# What Does the LPS-Assembly Lipoprotein Ask of a Minibinder?

The target is the LPS-assembly lipoprotein from a Paracoccaceae bacterium: MSSSDRRLFLAFLAGLPLAACGFRPAYGPGAPARALFDAVAVDAPDNKNDFDFVERIEERIGRPQQARFRLSYAISITTEALAIRRTNAITRYRLHGTVRYELRRSDGTKAIAADKVSSFTAYSASGTSIATAASRDDAATRLMRLLADQVVTELVASAERWGVA

The starting minibinder, 83 residues long, is the first parent: MNMDNIEDLGEALLEMLKRYGKKYPEIGEAYEEIKEKMKDGSEEAIREIIEILEDVLEKYDDEFESFDQKISYNFLRKLKMRL

This is the structural model for those sequences.
């Protein structure tokens, strides 16, 4: 790909990137999902997990200047042992997380998208108690970001239905 | 409630930190620092408040009552929005 076509393409991109420097395009022009950007008011967080989740949602789709949508959510997490030595010492844990969400128009009362997403992360229990707690906190933060990414994906997919109607 | 008003959240946060500062000296120090920096309002002061509050939350949020957590994370979110 060292052809003149590639060099011309790169030179063309060099001329256009200035418009993209403060721009984070998620989807093509005219796509229904563009209605989500800078348009969703996410419910205020109640705790650390909510905070991490909301922060990631807002990183992905921005914060509203004038909200056209409201996103509500409920997060639950459970923990389970993944690996147990023959001495019954637990060496790995899994955090399993679920988010139930609803998207509404700001001027509407009916959910236009509602669903549940699930994911998990794992962490090691083979260090000190302080190191294990740090690993658990990191795993929880990563889990919130994974769940937020899944919710964004589902909202984008749902825009085909409510963005056209 | 006034969870959308950063001044109300800031007052509630200071009251909260003062209460927990009676039990936890490190939170009492954070209370005094945040209170003083809130008078400034500059971007530098906001960044410093964020750092202090994040450290407090990392160490102590599991000691806080649920409403106090809500105040803290909402104030933190509002501060970050100002940057």
């Amino acid at each position: 790909m060292s052809s003149s076509d590639r060099r011309l393409f790169l030179a063309f991109l060099a001329g256009l990137p200035l418009a993209a420097c403060g721009f984070r395009p998620a989807y093509g022009p005219g796509a229904p999902a563009r209605a989500l950007f800078d348009a969703v008011a996410v419910d205020a967080p109640d705790n650390k997990n909510d905070f991490d989740f909301v922060e990631r949602i807002e990183e992905r789709i921005g914060r509203p200047q004038q909200a056209r949508f409201r996103l509500s959510y409920a997060i639950s997490i459970t923990t389970e042992a993944l690996a147990i030595r023959r001495t019954n010492a637990i060496t790995r844990y899994r955090l399993h997380g679920t988010v139930r969400y609803e998207l509404r128009r700001s001027d509407g009362t009916k959910a236009i998208a509602a669903d549940k997403v699930s994911s998990f992360t794992a962490y090691s229990a083979s260090g000190t108690s302080i190191a294990t707690a740090a690993s658990r906190d990191d795993a929880a933060t990563r889990l919130m970001r994974l769940l937020a990414d899944q919710v964004v994906t589902e909202l984008v997919a749902s825009a085909e239905r409510w963005g056209v109607a | 409630m006034n969870m959308d008003n950063i001044e109300d959240l800031g007052e509630a946060l200071l009251e909260m930190l003062k209460r927990y500062g009676k039990k936890y000296p490190e939170i009492g120090e954070a209370y005094e620092e945040i209170k003083e920096k809130m008078k400034d309002g500059s971007e530098e002061a906001i960044r410093e408040i964020i750092e202090i509050l994040e450290d407090v939350l990392e160490k102590y949020d599991d000691e806080f009552e649920s409403f106090d957590q809500k105040i803290s994370y909402n104030f933190l979110r509002k501060l970050k929005m100002r940057l």

Structures and rankings alike come from a computational model that scores predicted interfaces; nothing here is measured.

## Helix 4 meets Phe51

What happens when glycine 28 to alanine, on the binder's helix 2, is paired with leucine 76 to lysine on its helix 4? The mutant ranks far lower, and the parent stays. Gly28 has no steady contact with the target, whereas Leu76 packs against the target's Phe51. With both replacements, the model finds no pose it trusts. A likely reason is that lysine brings charge to a spot where a greasy side chain meets an aromatic ring.

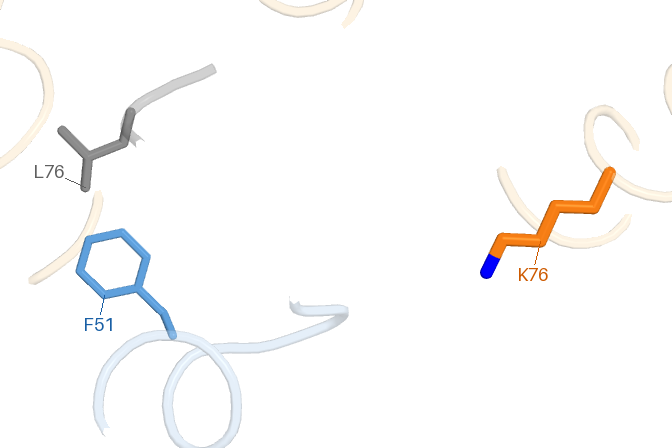
The replacement leucine 76 to lysine, laid onto the parent's pose beside the target's Phe51; the old side chain is gray, the new one orange and the target's residues blue. Each close-up shows one of several predicted models, with close polar atoms joined by dashes; only those that persist from model to model count as bonds in the text.

Now take three replacements together: aspartate 8 to glutamate on helix 1, and asparagine 74 to arginine with arginine 77 to tyrosine on helix 4. Where does this mutant land? It ranks far higher and becomes the new parent. Residue 8 has no steady contact before or after. Asn74's side chain hydrogen-bonds to the backbone of the target's Pro45; Arg74 instead packs on Ala44 and forms a salt bridge with Asp46. Arg77 gives up a salt bridge with the target's Glu58, but Tyr77 keeps a hydrogen bond to it, still covers Pro45, Phe51 and Val54, and adds Ala44. The pose shifts, and the binder's Lys70 loses its own salt bridge with Asp46. Perhaps an aromatic ring suits this mostly nonpolar patch better than a charged chain, though the replacements are not tested apart.

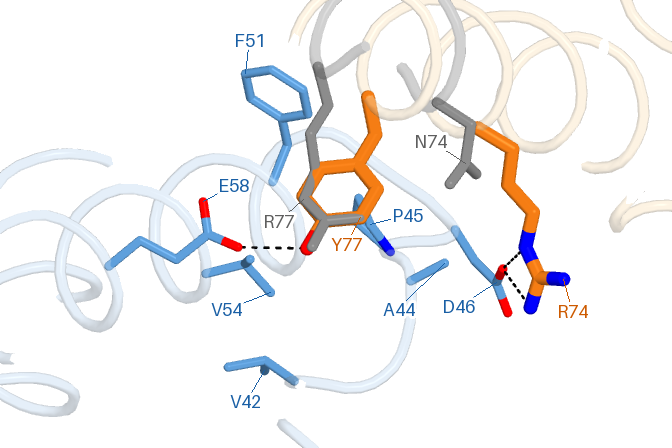
The replacements arginine 77 to tyrosine and asparagine 74 to arginine, near the target's Ala44, Pro45, Asp46, Phe51 and Glu58.

If one aromatic ring is good here, are bigger ones better? Consider glutamine 69 to serine, tyrosine 77 to tryptophan and lysine 80 to tryptophan, all on helix 4. This mutant ranks far lower than the parent. Trp77 still packs on Ala44, Pro45, Phe51 and Val54 but loses Glu58. Trp80 keeps Phe51 and gains a hydrogen bond from its own backbone to the target's Arg63, yet Lys80's salt bridge with Glu55 is gone. Residue 69 makes only slight contact either way. The pose moves, and the loss of polar partners at both glutamates may contribute.

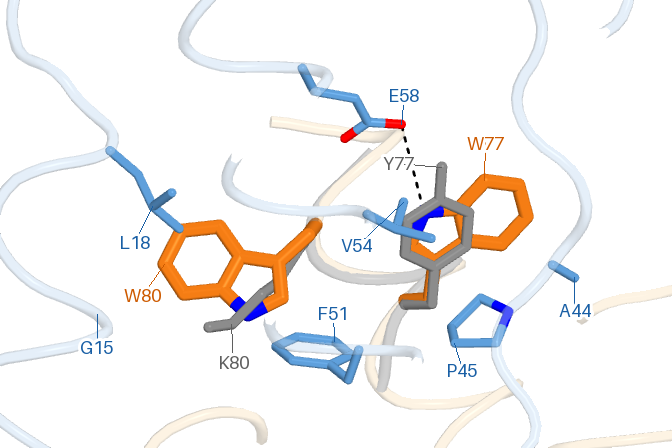
The replacements tyrosine 77 to tryptophan and lysine 80 to tryptophan, with the old binder laid onto the new pose, near the target's Phe51, Val54 and Glu58.

And if the change is gentler: tyrosine 73 to phenylalanine, leucine 76 to valine and tyrosine 77 to phenylalanine? Again the ranking falls far below the parent's, with no dependable pose. In the parent, Tyr73 packs on the target's Asn47, Lys48 and Phe51, next to Leu76 and Tyr77. Phenylalanine 77 cannot make a side-chain hydrogen bond to Glu58, and valine is smaller than leucine; either could matter, and the mutant cannot say which.

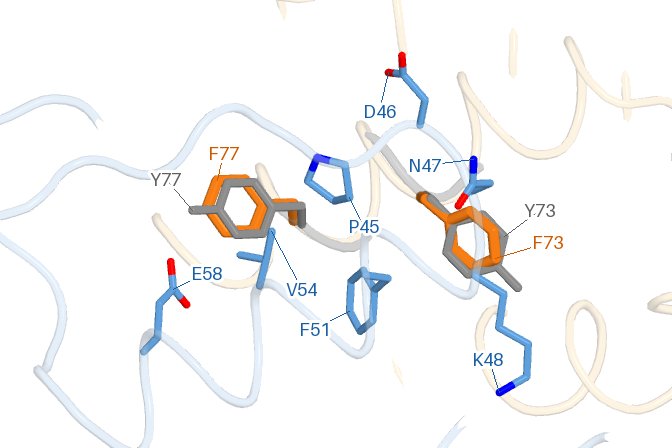
The replacements tyrosine 77 to phenylalanine and tyrosine 73 to phenylalanine, laid onto the parent's pose near the target's Asn47, Lys48, Phe51 and Glu58.

## From Asp46 to Arg63

What does the binder do with aspartate 62 to proline on helix 3, and arginine 74 to alanine and methionine 81 to leucine on helix 4? It ranks far lower. Asp62 loses a salt bridge with the target's Arg136, although it also sits near the like-charged Asp137. Ala74 makes only slight contact with Pro45 and Asp46, while Leu81 packs on Arg63 just as methionine does. Lys70 now pairs with Asp46 and Tyr73 packs there too, but this does not rescue the ranking. Two lost salt bridges are a plausible cause.

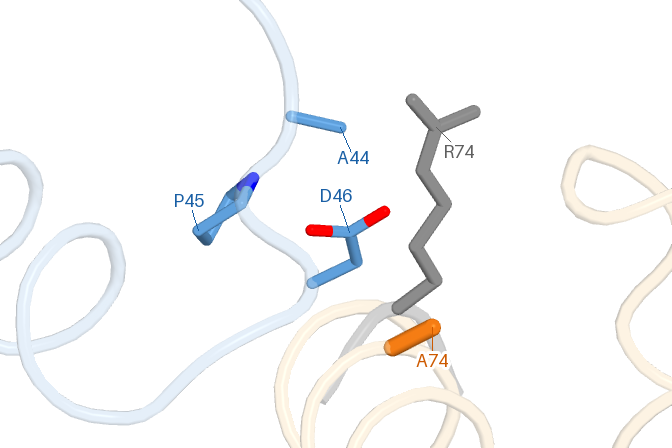
The replacement arginine 74 to alanine, near the target's Ala44, Pro45 and Asp46.

Suppose arginine 74 to alanine returns, this time with lysine 80 to proline. Does the helix cope? The mutant ranks far lower, and no convincing pose emerges. The parent's Arg74 and Lys80 bridge to Asp46 and Glu55, and neither replacement can carry that charge. Proline also tends to disrupt a helix, which may add to the trouble.

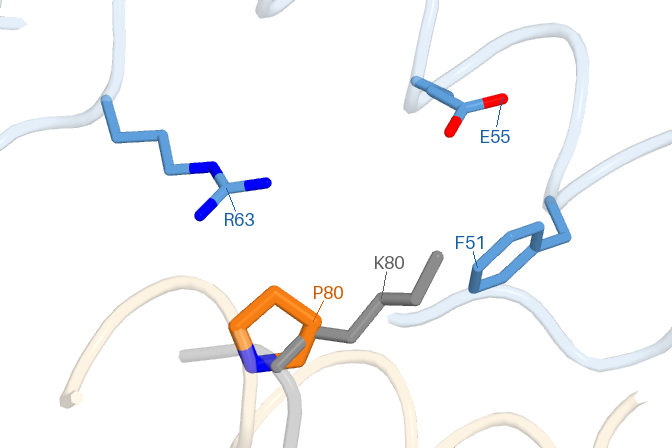
The replacement lysine 80 to proline, near the target's Phe51, Glu55 and Arg63.

Can milder substitutes do the job: aspartate 62 to asparagine, arginine 74 to threonine and leucine 76 to methionine? This mutant ranks lower, though not by the widest margin. Met76 still packs on Phe51. Thr74's side chain hydrogen-bonds to the backbone of Pro45, but the salt bridge with Asp46 is missing, as is Asp62's with Arg136. Tyr73 picks up packing on Asp46. The likeliest explanation is lost charge pairing, at one site or both.

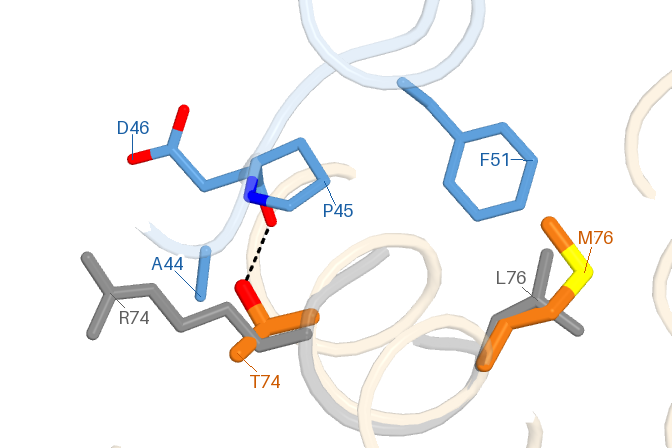
The replacements arginine 74 to threonine and leucine 76 to methionine, near the target's Ala44, Pro45, Asp46 and Phe51.

How does the interface take tyrosine 73 to glutamate together with methionine 81 to lysine? Far down the ranking it goes, without a reliable pose. Tyr73 lies over Asn47, Lys48 and Phe51, and Met81 against Arg63. Glutamate might attract Lys48, but it cannot replace an aromatic face on Phe51, which may be the larger loss.

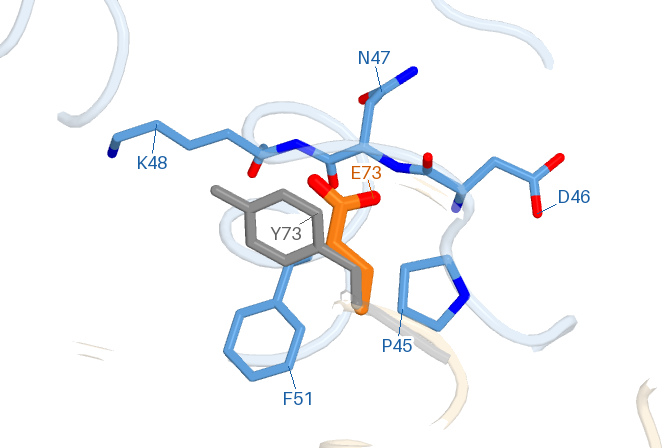
The replacement tyrosine 73 to glutamate, laid onto the parent's pose near the target's Asn47, Lys48 and Phe51.

What if the charge is kept and only its carrier changes, with lysine 80 to arginine beside aspartate 61 to asparagine on helix 3? The mutant ranks level with the parent, which is retained. Arg80 still packs on Phe51 and bridges to Glu55, and its backbone gains a hydrogen bond to Arg63. Residue 61 grazes Lys48 in both versions. The pose shifts, but the preserved positive charge probably helps to hold the ranking steady.

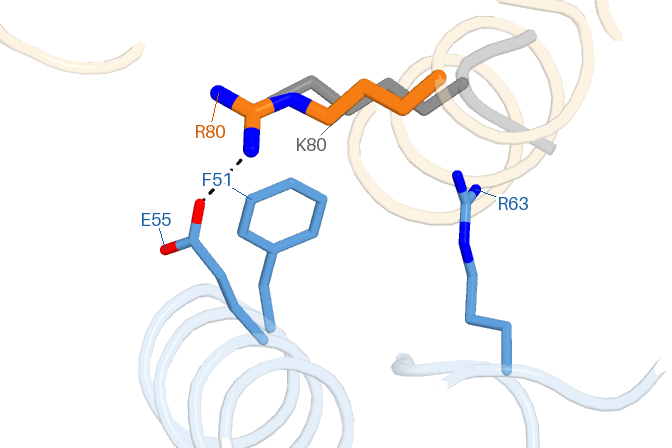
The replacement lysine 80 to arginine, near the target's Phe51, Glu55 and Arg63.

## The patch under residue 77

Which way does the ranking move with aspartate 61 to glutamate, tyrosine 73 to phenylalanine and tyrosine 77 to glutamate? Far lower, again with no pose to rely on. Tyr77 touches Ala44, Pro45, Phe51, Val54 and Glu58. Glutamate would bring negative charge towards Glu58 and lose the ring, a reasonable suspect among three replacements.

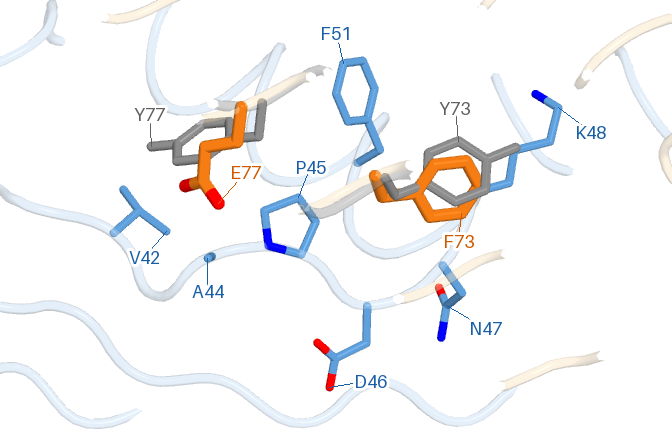
The replacements tyrosine 73 to phenylalanine and tyrosine 77 to glutamate, laid onto the parent's pose near the target's Ala44, Pro45, Lys48 and Phe51.

Is a neutral polar chain any safer? Try arginine 74 to threonine with tyrosine 77 to glutamine. The mutant ranks far below the parent, and its predicted docking is not credible. Glutamine can hydrogen-bond but has no aromatic ring for the nonpolar patch, and threonine lacks the charge that pairs with Asp46. Both losses may count.

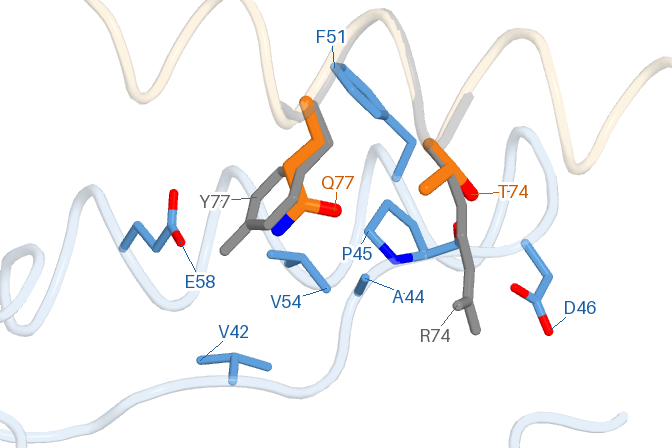
The replacements tyrosine 77 to glutamine and arginine 74 to threonine, laid onto the parent's pose near the target's Pro45, Asp46, Phe51 and Glu58.

And a shorter one, tyrosine 77 to asparagine, alongside aspartate 62 to threonine? That also ranks far lower, with the pose left uncertain. Asparagine is small and polar where tyrosine covers a broad, mostly nonpolar surface, so lost packing is a fair guess. The missing negative charge at residue 62, opposite Arg136, may share the blame.

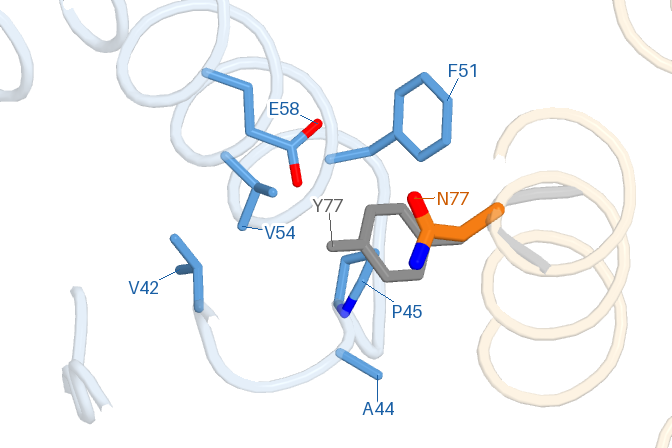
The replacement tyrosine 77 to asparagine, laid onto the parent's pose near the target's Ala44, Pro45, Phe51, Val54 and Glu58.

Tryptophan 77 deserves a second hearing. What does tyrosine 77 to tryptophan do in the company of glutamine 69 to lysine and methionine 81 to arginine? The result is about equal to the parent, which stays in place. Here Trp77 packs on Ala44, Pro45, Phe51 and Val54 and keeps a hydrogen bond to Glu58. Arg81 packs on Arg63 despite the like charge and gains a salt bridge with Glu58, while Lys80 no longer packs on Phe51. Lys69 makes slight contact with Asp46. Gains and losses may roughly cancel.

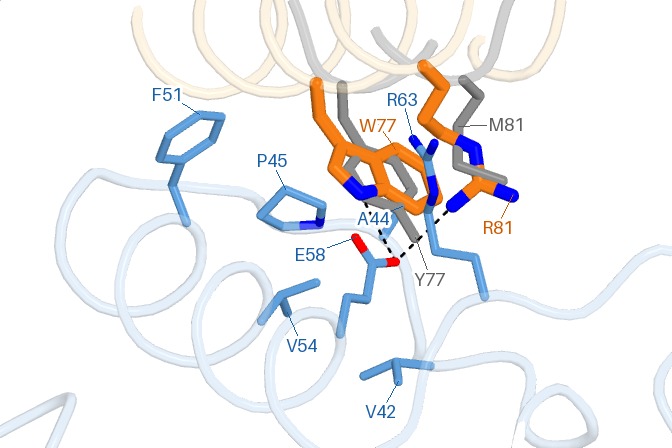
The replacements tyrosine 77 to tryptophan and methionine 81 to arginine, near the target's Phe51, Val54, Glu58 and Arg63.

## Along the face of helix 4

How much change can neighbours absorb at once: tyrosine 73 to arginine, arginine 74 to tryptophan and leucine 76 to proline? The mutant ranks far lower, and the model offers no firm pose. Arginine 73 would set positive charge near Lys48, tryptophan 74 cannot bridge to Asp46, and proline is a poor fit within a helix. Any of these could be to blame.

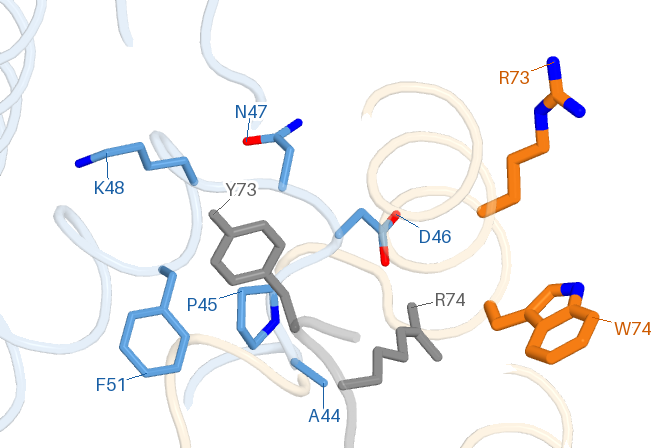
The replacements tyrosine 73 to arginine and arginine 74 to tryptophan, laid onto the parent's pose near the target's Asp46, Asn47, Lys48 and Phe51.

Would a small greasy residue satisfy the patch? Put tyrosine 77 to valine with methionine 81 to glutamine. This ranks far lower. Val77 reaches only Pro45 and Phe51, losing Ala44, Val54 and Glu58, and Gln81 has little left of methionine's packing on Arg63. Arg74's side chain gains a hydrogen bond to the backbone of Pro45, without evident benefit. Valine's small size probably explains much of the lost contact.

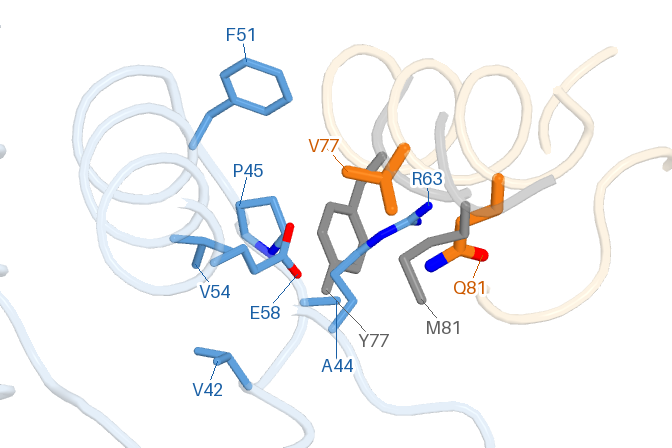
The replacements tyrosine 77 to valine and methionine 81 to glutamine, near the target's Pro45, Phe51, Val54, Glu58 and Arg63.

What of tyrosine 73 to tryptophan with methionine 81 to arginine? The mutant ranks higher and takes over as the parent. Trp73 packs on the same Asn47, Lys48 and Phe51 as tyrosine. Arg81 still packs on Arg63 despite the like charge, this time without a salt bridge to Glu58, and Lys80 loses its packing on Phe51. The pose shifts. The listed contacts do not explain the gain; tryptophan's larger aromatic surface is one possibility.

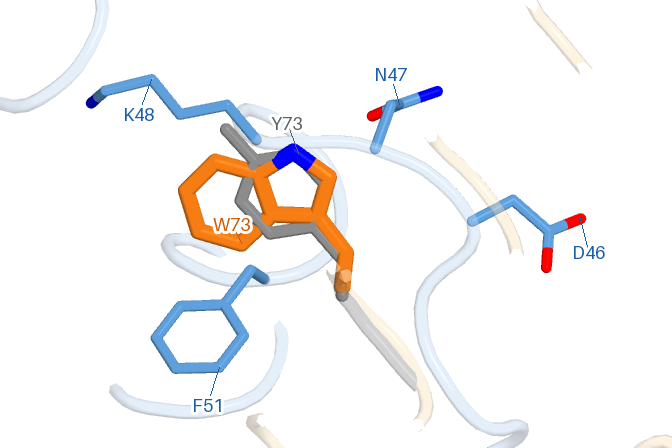
The replacement tyrosine 73 to tryptophan, with the old binder laid onto the new pose, near the target's Asn47, Lys48 and Phe51.

This parent is the best design overall, ranking far higher than the start: MNMDNIEELGEALLEMLKRYGKKYPEIGEAYEEIKEKMKDGSEEAIREIIEILEDVLEKYDDEFESFDQKISWRFLYKLKRRL

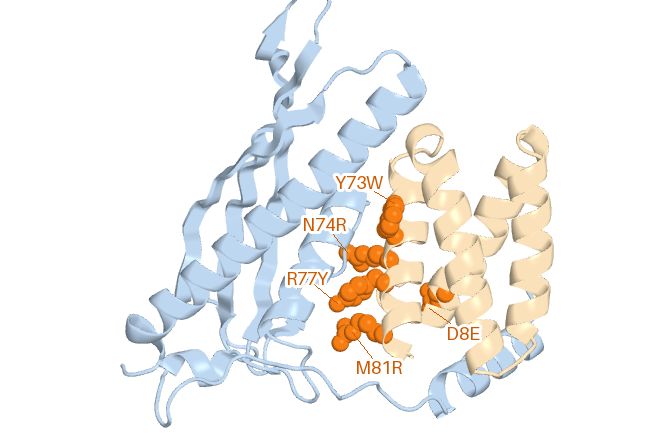
The whole final complex, target pale blue and binder pale orange, with the side chains that differ from the start shown as orange spheres.

## What this target wants from a binder

The predictions favor a helix that lays aromatic and greasy side chains around the target's Phe51 and places positive charges beside its acidic residues. Position 73 favors a large aromatic: tryptophan appears in the best design, while mutants with glutamate or arginine there fall far. Phenylalanine falls too, but only alongside changes at 77. Position 77 favors tyrosine, which combines a ring with a hydrogen bond to Glu58; tryptophan holds level in one setting and drops in another, and smaller or nonaromatic choices all accompany large falls.

Position 74 favors arginine, facing Asp46, and position 80 a positive chain, lysine or arginine, facing Glu55. Position 76 favors leucine on Phe51; lysine and proline there look risky. Position 81 is harder to read: arginine appears in a level mutant and in the best design, despite sitting near Arg63. Keeping Asp62, opposite Arg136, also looks prudent, since every mutant without it ranks lower.

Because the replacements always come in groups, these are leanings, not isolated effects. The advice is to avoid trading away the ring at 77 or the charge at 74, and to keep proline out of helix 4.